The binder covers a mostly helical surface of the FAD assembly factor SdhE from Hyphomicrobiales, where a hydrophobic patch is bordered by charged side chains and a short loop.

Target sequence: MTTLDADAVRRRKISFRAWHRGTREMDLIMGRFADAELASLDAAALDSFEALMEQPDPDLYKWVSGEAPVPPDVDAAFLARIRDFHANSGALRG

Starting antibody Fv: VH: QVQLQQSGPELVKPGASVKISCKASGYTFDFSGISWVKQRPGEGPEWIGRIFTFNGITSSTGKFKDKATLTADKSSNTAYIHLSSLTSEDSAVYFCARSEFLGPLDYWGQGTTLTVSS VL: DIQMTQSPASLSASVGEAVTITCRLSENVSTYLAWYQQKQGKSPQLLVYRASNLAEGVPSRFSGSGSGTQFSLKINSLQPEDFGTYYCQHNYYVPFTFGGGTKLEIK

Every structure and binding effect here is a computational prediction, not a measurement. Numbering is sequential along each chain; antibody residues are marked VH or VL, and unmarked ones belong to SdhE. Each design is made from the best so far, the parent.

The complex with the VL Y49→N/Y93→R variant is predicted to be tighter than the starting one. VL 49, in the framework, trades a glancing contact with N88 for one with R93. In CDR-L3, the tyrosine rests on G66 and P69, whereas the arginine only brushes G66. Packing shifts elsewhere too, but nothing clearly explains the gain. This design becomes the parent.

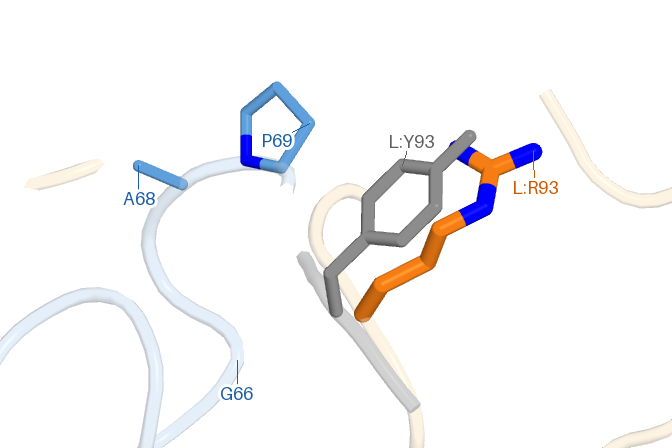
VL Y93→R near G66, A68 and P69, with the old side chain gray, the new one orange and target residues blue. Dashes in these pictures mark polar contacts in a single prediction; only those that persist from model to model count as bonds in the text.

Should VH F52→L be made, predicted recognition deteriorates sharply. This CDR-H2 ring lies against both Y61 and E67, and leucine keeps only Y61, so a broad, flat side chain probably fills the space better.

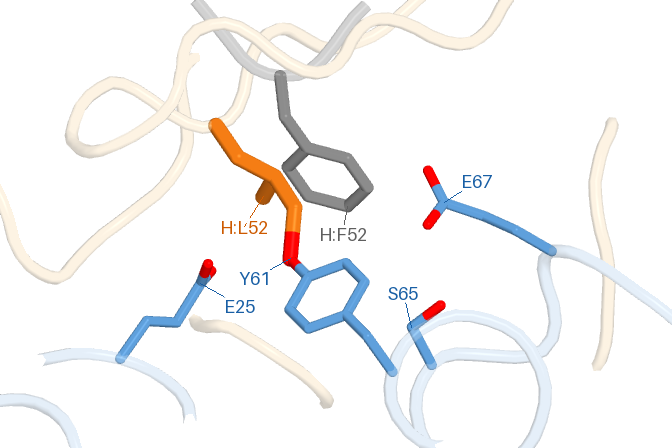
VH F52→L among E25, Y61, S65 and E67.

If VL Y92→F/V94→S is tested, it is expected to come out ahead of the parent. Both CDR-L3 positions keep their backbone hydrogen bonds, VL 92 to R83 and VL 94 to G66, while VL R50 gains contact with A87. Serine may suit the neighbouring charged E67 better than valine, though neither swap is isolated. Both carry forward.

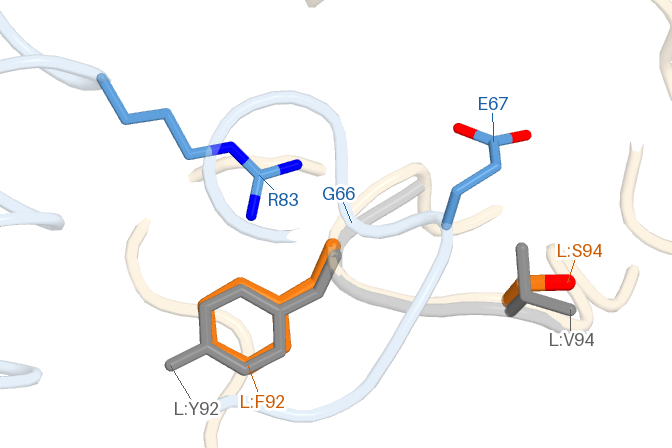
VL Y92→F/V94→S beside G66, E67 and R83.

Flagging VL S94→G/F96→W: predicted to be far looser than the parent. Both original CDR-L3 residues touch E67, and the serine's backbone bonds to G66. The variant cannot be placed reliably, so a floppier loop or crowding by tryptophan is only a guess.

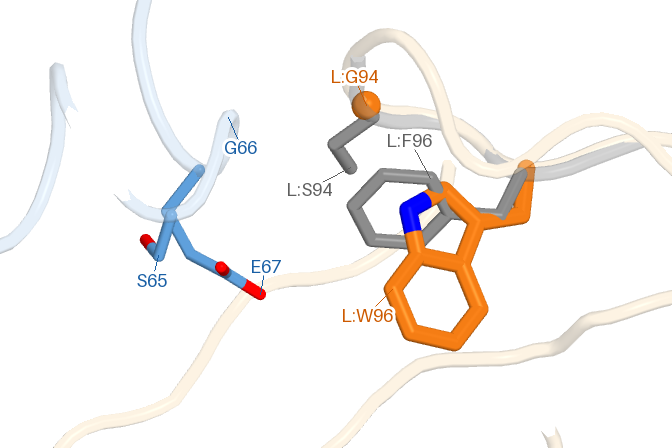
VL S94→G/F96→W laid onto the parent's pose, with S65, G66 and E67.

VL Y32→W/S94→P probably leaves the binder much weaker, going by the prediction. In the parent, the CDR-L1 tyrosine lies against R83 and A87 and hydrogen-bonds to D84. No trustworthy pose emerges, but tryptophan lacks that hydroxyl, and proline, rigid and without an amide hydrogen, could disrupt the backbone pairing with G66.

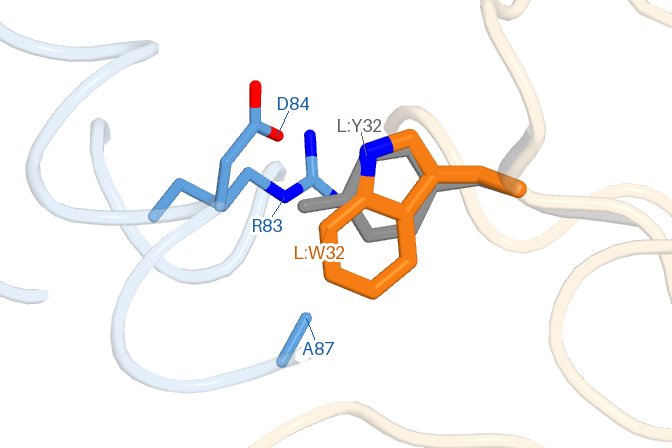
VL Y32→W overlaid on the parent's pose, near R83, D84 and A87.

Once VH L102→P is in the sequence, computed affinity is much lower. This CDR-H3 leucine nestles among V64, R83, H86 and A87. Proline reaches only R83 and A87, and may also bend the loop unfavourably.

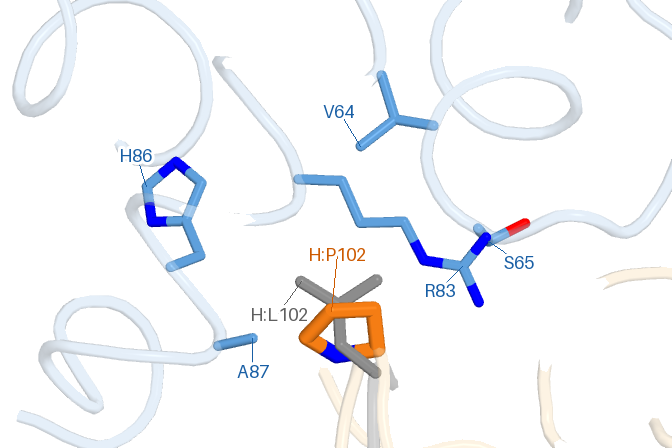
VH L102→P with V64, S65, R83, H86 and A87.

The complex with VH I57→K/L102→G is modelled as far looser than the parent's. The CDR-H2 isoleucine normally touches Y61, K62 and E67. The variant's placement is uncertain, but lysine could repel K62, and glycine removes the side chain that bridges V64 and the helix bearing H86.

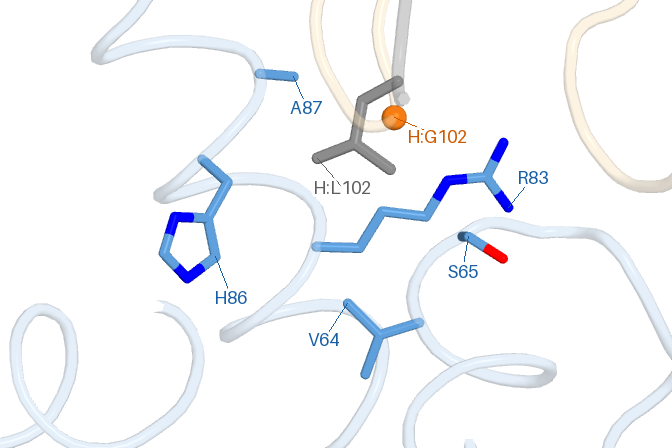
VH L102→G beside V64, S65, R83, H86 and A87.

Should VL N49→Y/R93→Y be made, predicted recognition stays about the same. Restoring the starting tyrosines lets VL 49 graze R93 and VL 93 sit more fully against G66. The earlier benefit of replacing them is no longer evident, so it may depend on the rest of CDR-L3. The parent stays as it is.

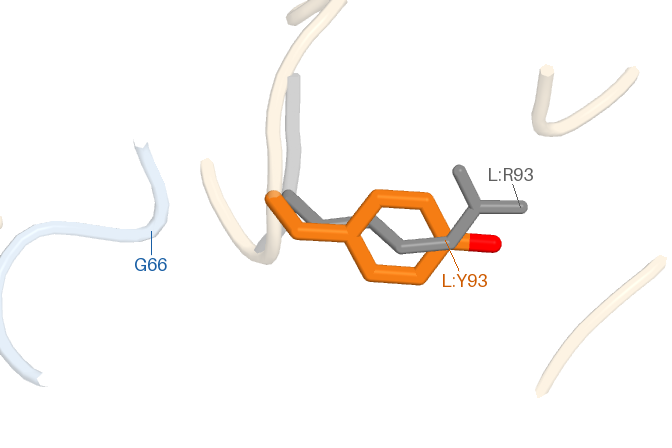
VL R93→Y next to G66.

If VH S59→Y/VL F92→M is tested, it is expected to fall well behind the parent. Tyrosine in CDR-H2 still touches E67 but loses serine's hydrogen bond to it, and VH R50 loses its bond to the S65 backbone. Methionine preserves the backbone bond to R83, which suggests, without proving it, that the trouble lies in VH.

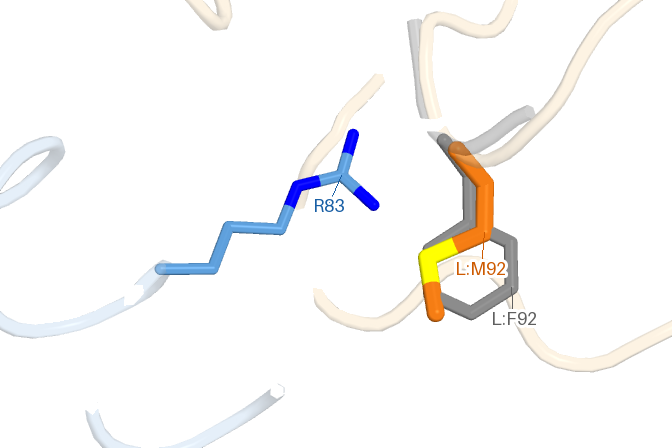
VL F92→M next to R83.

Flagging VL Y32→W/S94→A: predicted to be looser than the parent. Alanine keeps the G66 bond and E67 contact, while tryptophan still covers R83 and A87 but loses the D84 hydrogen bond, a plausible cause. This design differs from the earlier tryptophan variant only by alanine in place of proline, implicating proline in that larger drop.

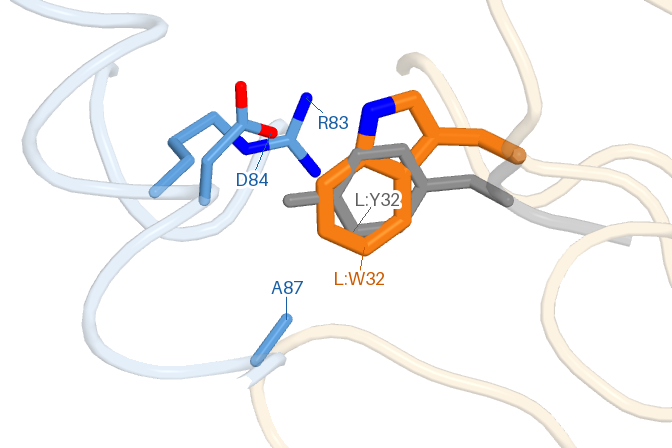
VL Y32→W facing R83, D84 and A87.

VH F52→D/VL F96→Y probably leaves the binder holding less tightly, as modelled. Aspartate gains a hydrogen bond to Y61, and tyrosine one to E67. However, the aspartate puts negative charge near E25, VH F31 shifts off I29 and L92, and VH R50 trades its S65 bond for one to Y61. The new polar contacts apparently cannot repay the repulsion and lost packing.

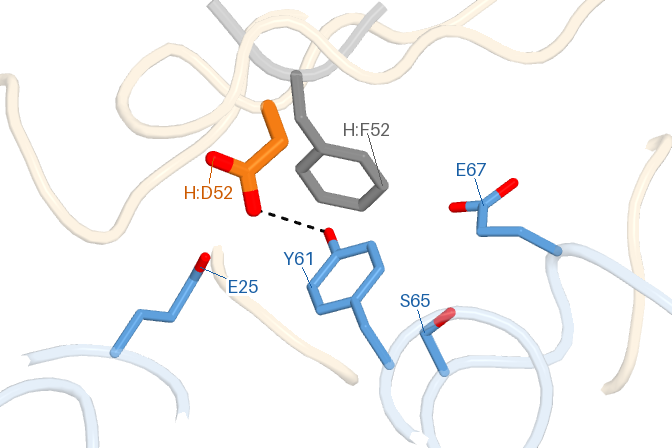
VH F52→D among E25, Y61, S65 and E67.

Once VH F52→L/N55→T is in the sequence, predicted affinity is lower. Here leucine touches Y61 and E67 but misses S65, while threonine, also in CDR-H2, meets Y61 more fully than asparagine does. That may soften the loss of the ring, although the parent has also changed since leucine was tried alone.

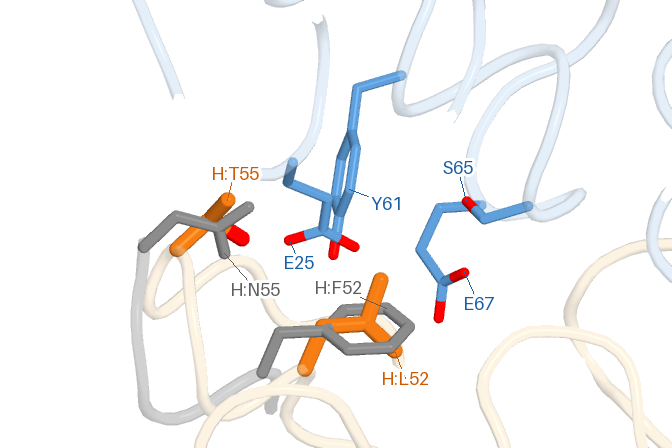
VH F52→L/N55→T with E25, Y61, S65 and E67.

The complex with VH F54→K is computed to be tighter than the parent's. Phenylalanine at this CDR-H2 position leans on E25 and Y61. Lysine gives up Y61 but still lies along E25 and adds a salt bridge to it, so matching the charge seems worth more here than a ring. The swap carries forward.

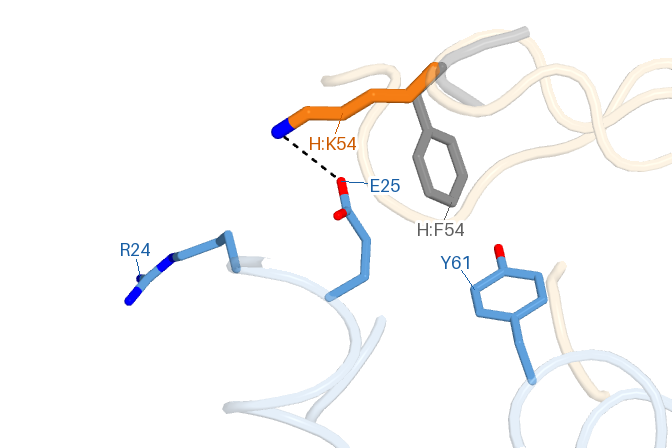
VH F54→K near R24, E25 and Y61.

Should VH R50→L/VL F92→L be made, predicted recognition deteriorates badly. The CDR-H2 arginine forms a salt bridge with E67 and bonds to the S65 backbone, and a leucine side chain can do neither. VL 92 holds R83 through its backbone and so may be more tolerant, but without a dependable pose the blame is uncertain.

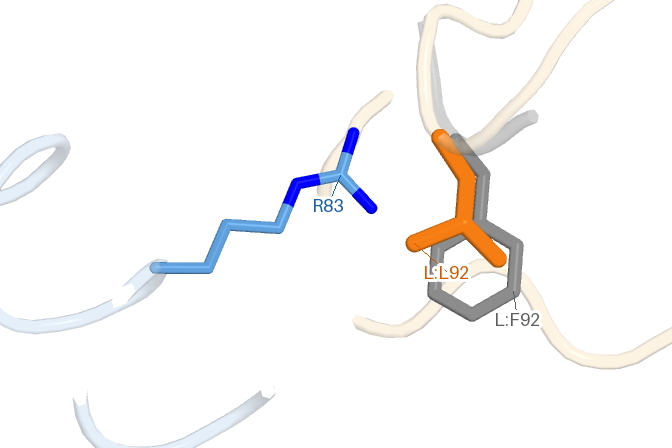
VL F92→L superimposed on the parent's pose, beside R83.

If VH F52→V/VL Y32→L is tested, it is expected to finish far behind the parent. Valine keeps Y61 but loses S65 and E67; leucine keeps A87 but loses R83 and the D84 bond. VH R50 also lets go of S65. Both aliphatic replacements seem too small to do the rings' work.

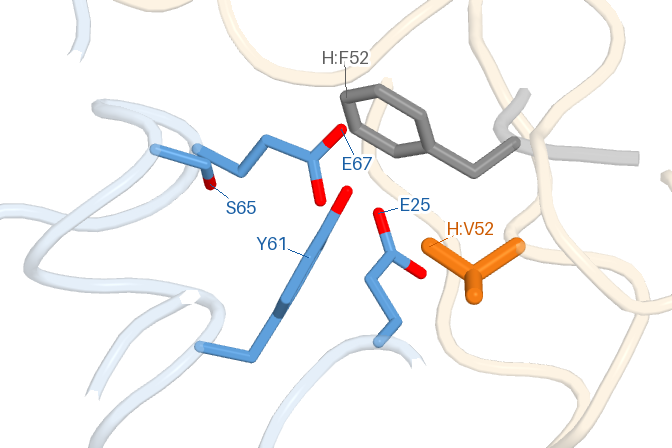
VH F52→V surrounded by E25, Y61, S65 and E67.

The best design combines VH F54→K with VL Y49→N/Y92→F/Y93→R/V94→S and is predicted to bind far better than the start.

Final sequence: VH: QVQLQQSGPELVKPGASVKISCKASGYTFDFSGISWVKQRPGEGPEWIGRIFTKNGITSSTGKFKDKATLTADKSSNTAYIHLSSLTSEDSAVYFCARSEFLGPLDYWGQGTTLTVSS VL: DIQMTQSPASLSASVGEAVTITCRLSENVSTYLAWYQQKQGKSPQLLVNRASNLAEGVPSRFSGSGSGTQFSLKINSLQPEDFGTYYCQHNFRSPFTFGGGTKLEIK

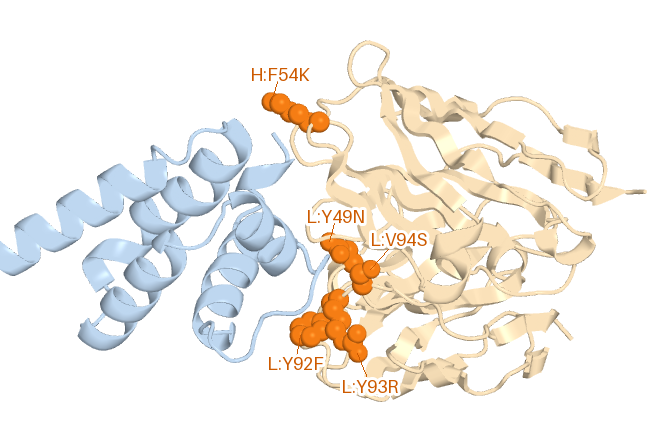
The whole final complex, with SdhE pale blue, the antibody pale orange and the changed side chains as orange spheres.

Against this surface, the predictions favor a hydrophobic centre with well-matched polar edges. That means an aromatic ring at VH 52 over Y61 and a full-sized leucine at VH 102 against R83, H86 and A87. VH F31 and VH F101 cover I29 and L92, and VH E100 pairs with R93, though none of these is varied.

Around that centre, they favor lysine at VH 54 for E25 and, judging from paired swaps, arginine at VH 50 and serine at VH 59 for E67, plus tyrosine at VL 32 for D84. CDR-L3 should keep its backbone bonds to G66 and R83. The things to avoid are added negative charge near E25, smaller side chains at VH 52, and glycine or proline at VH 102 or VL 94.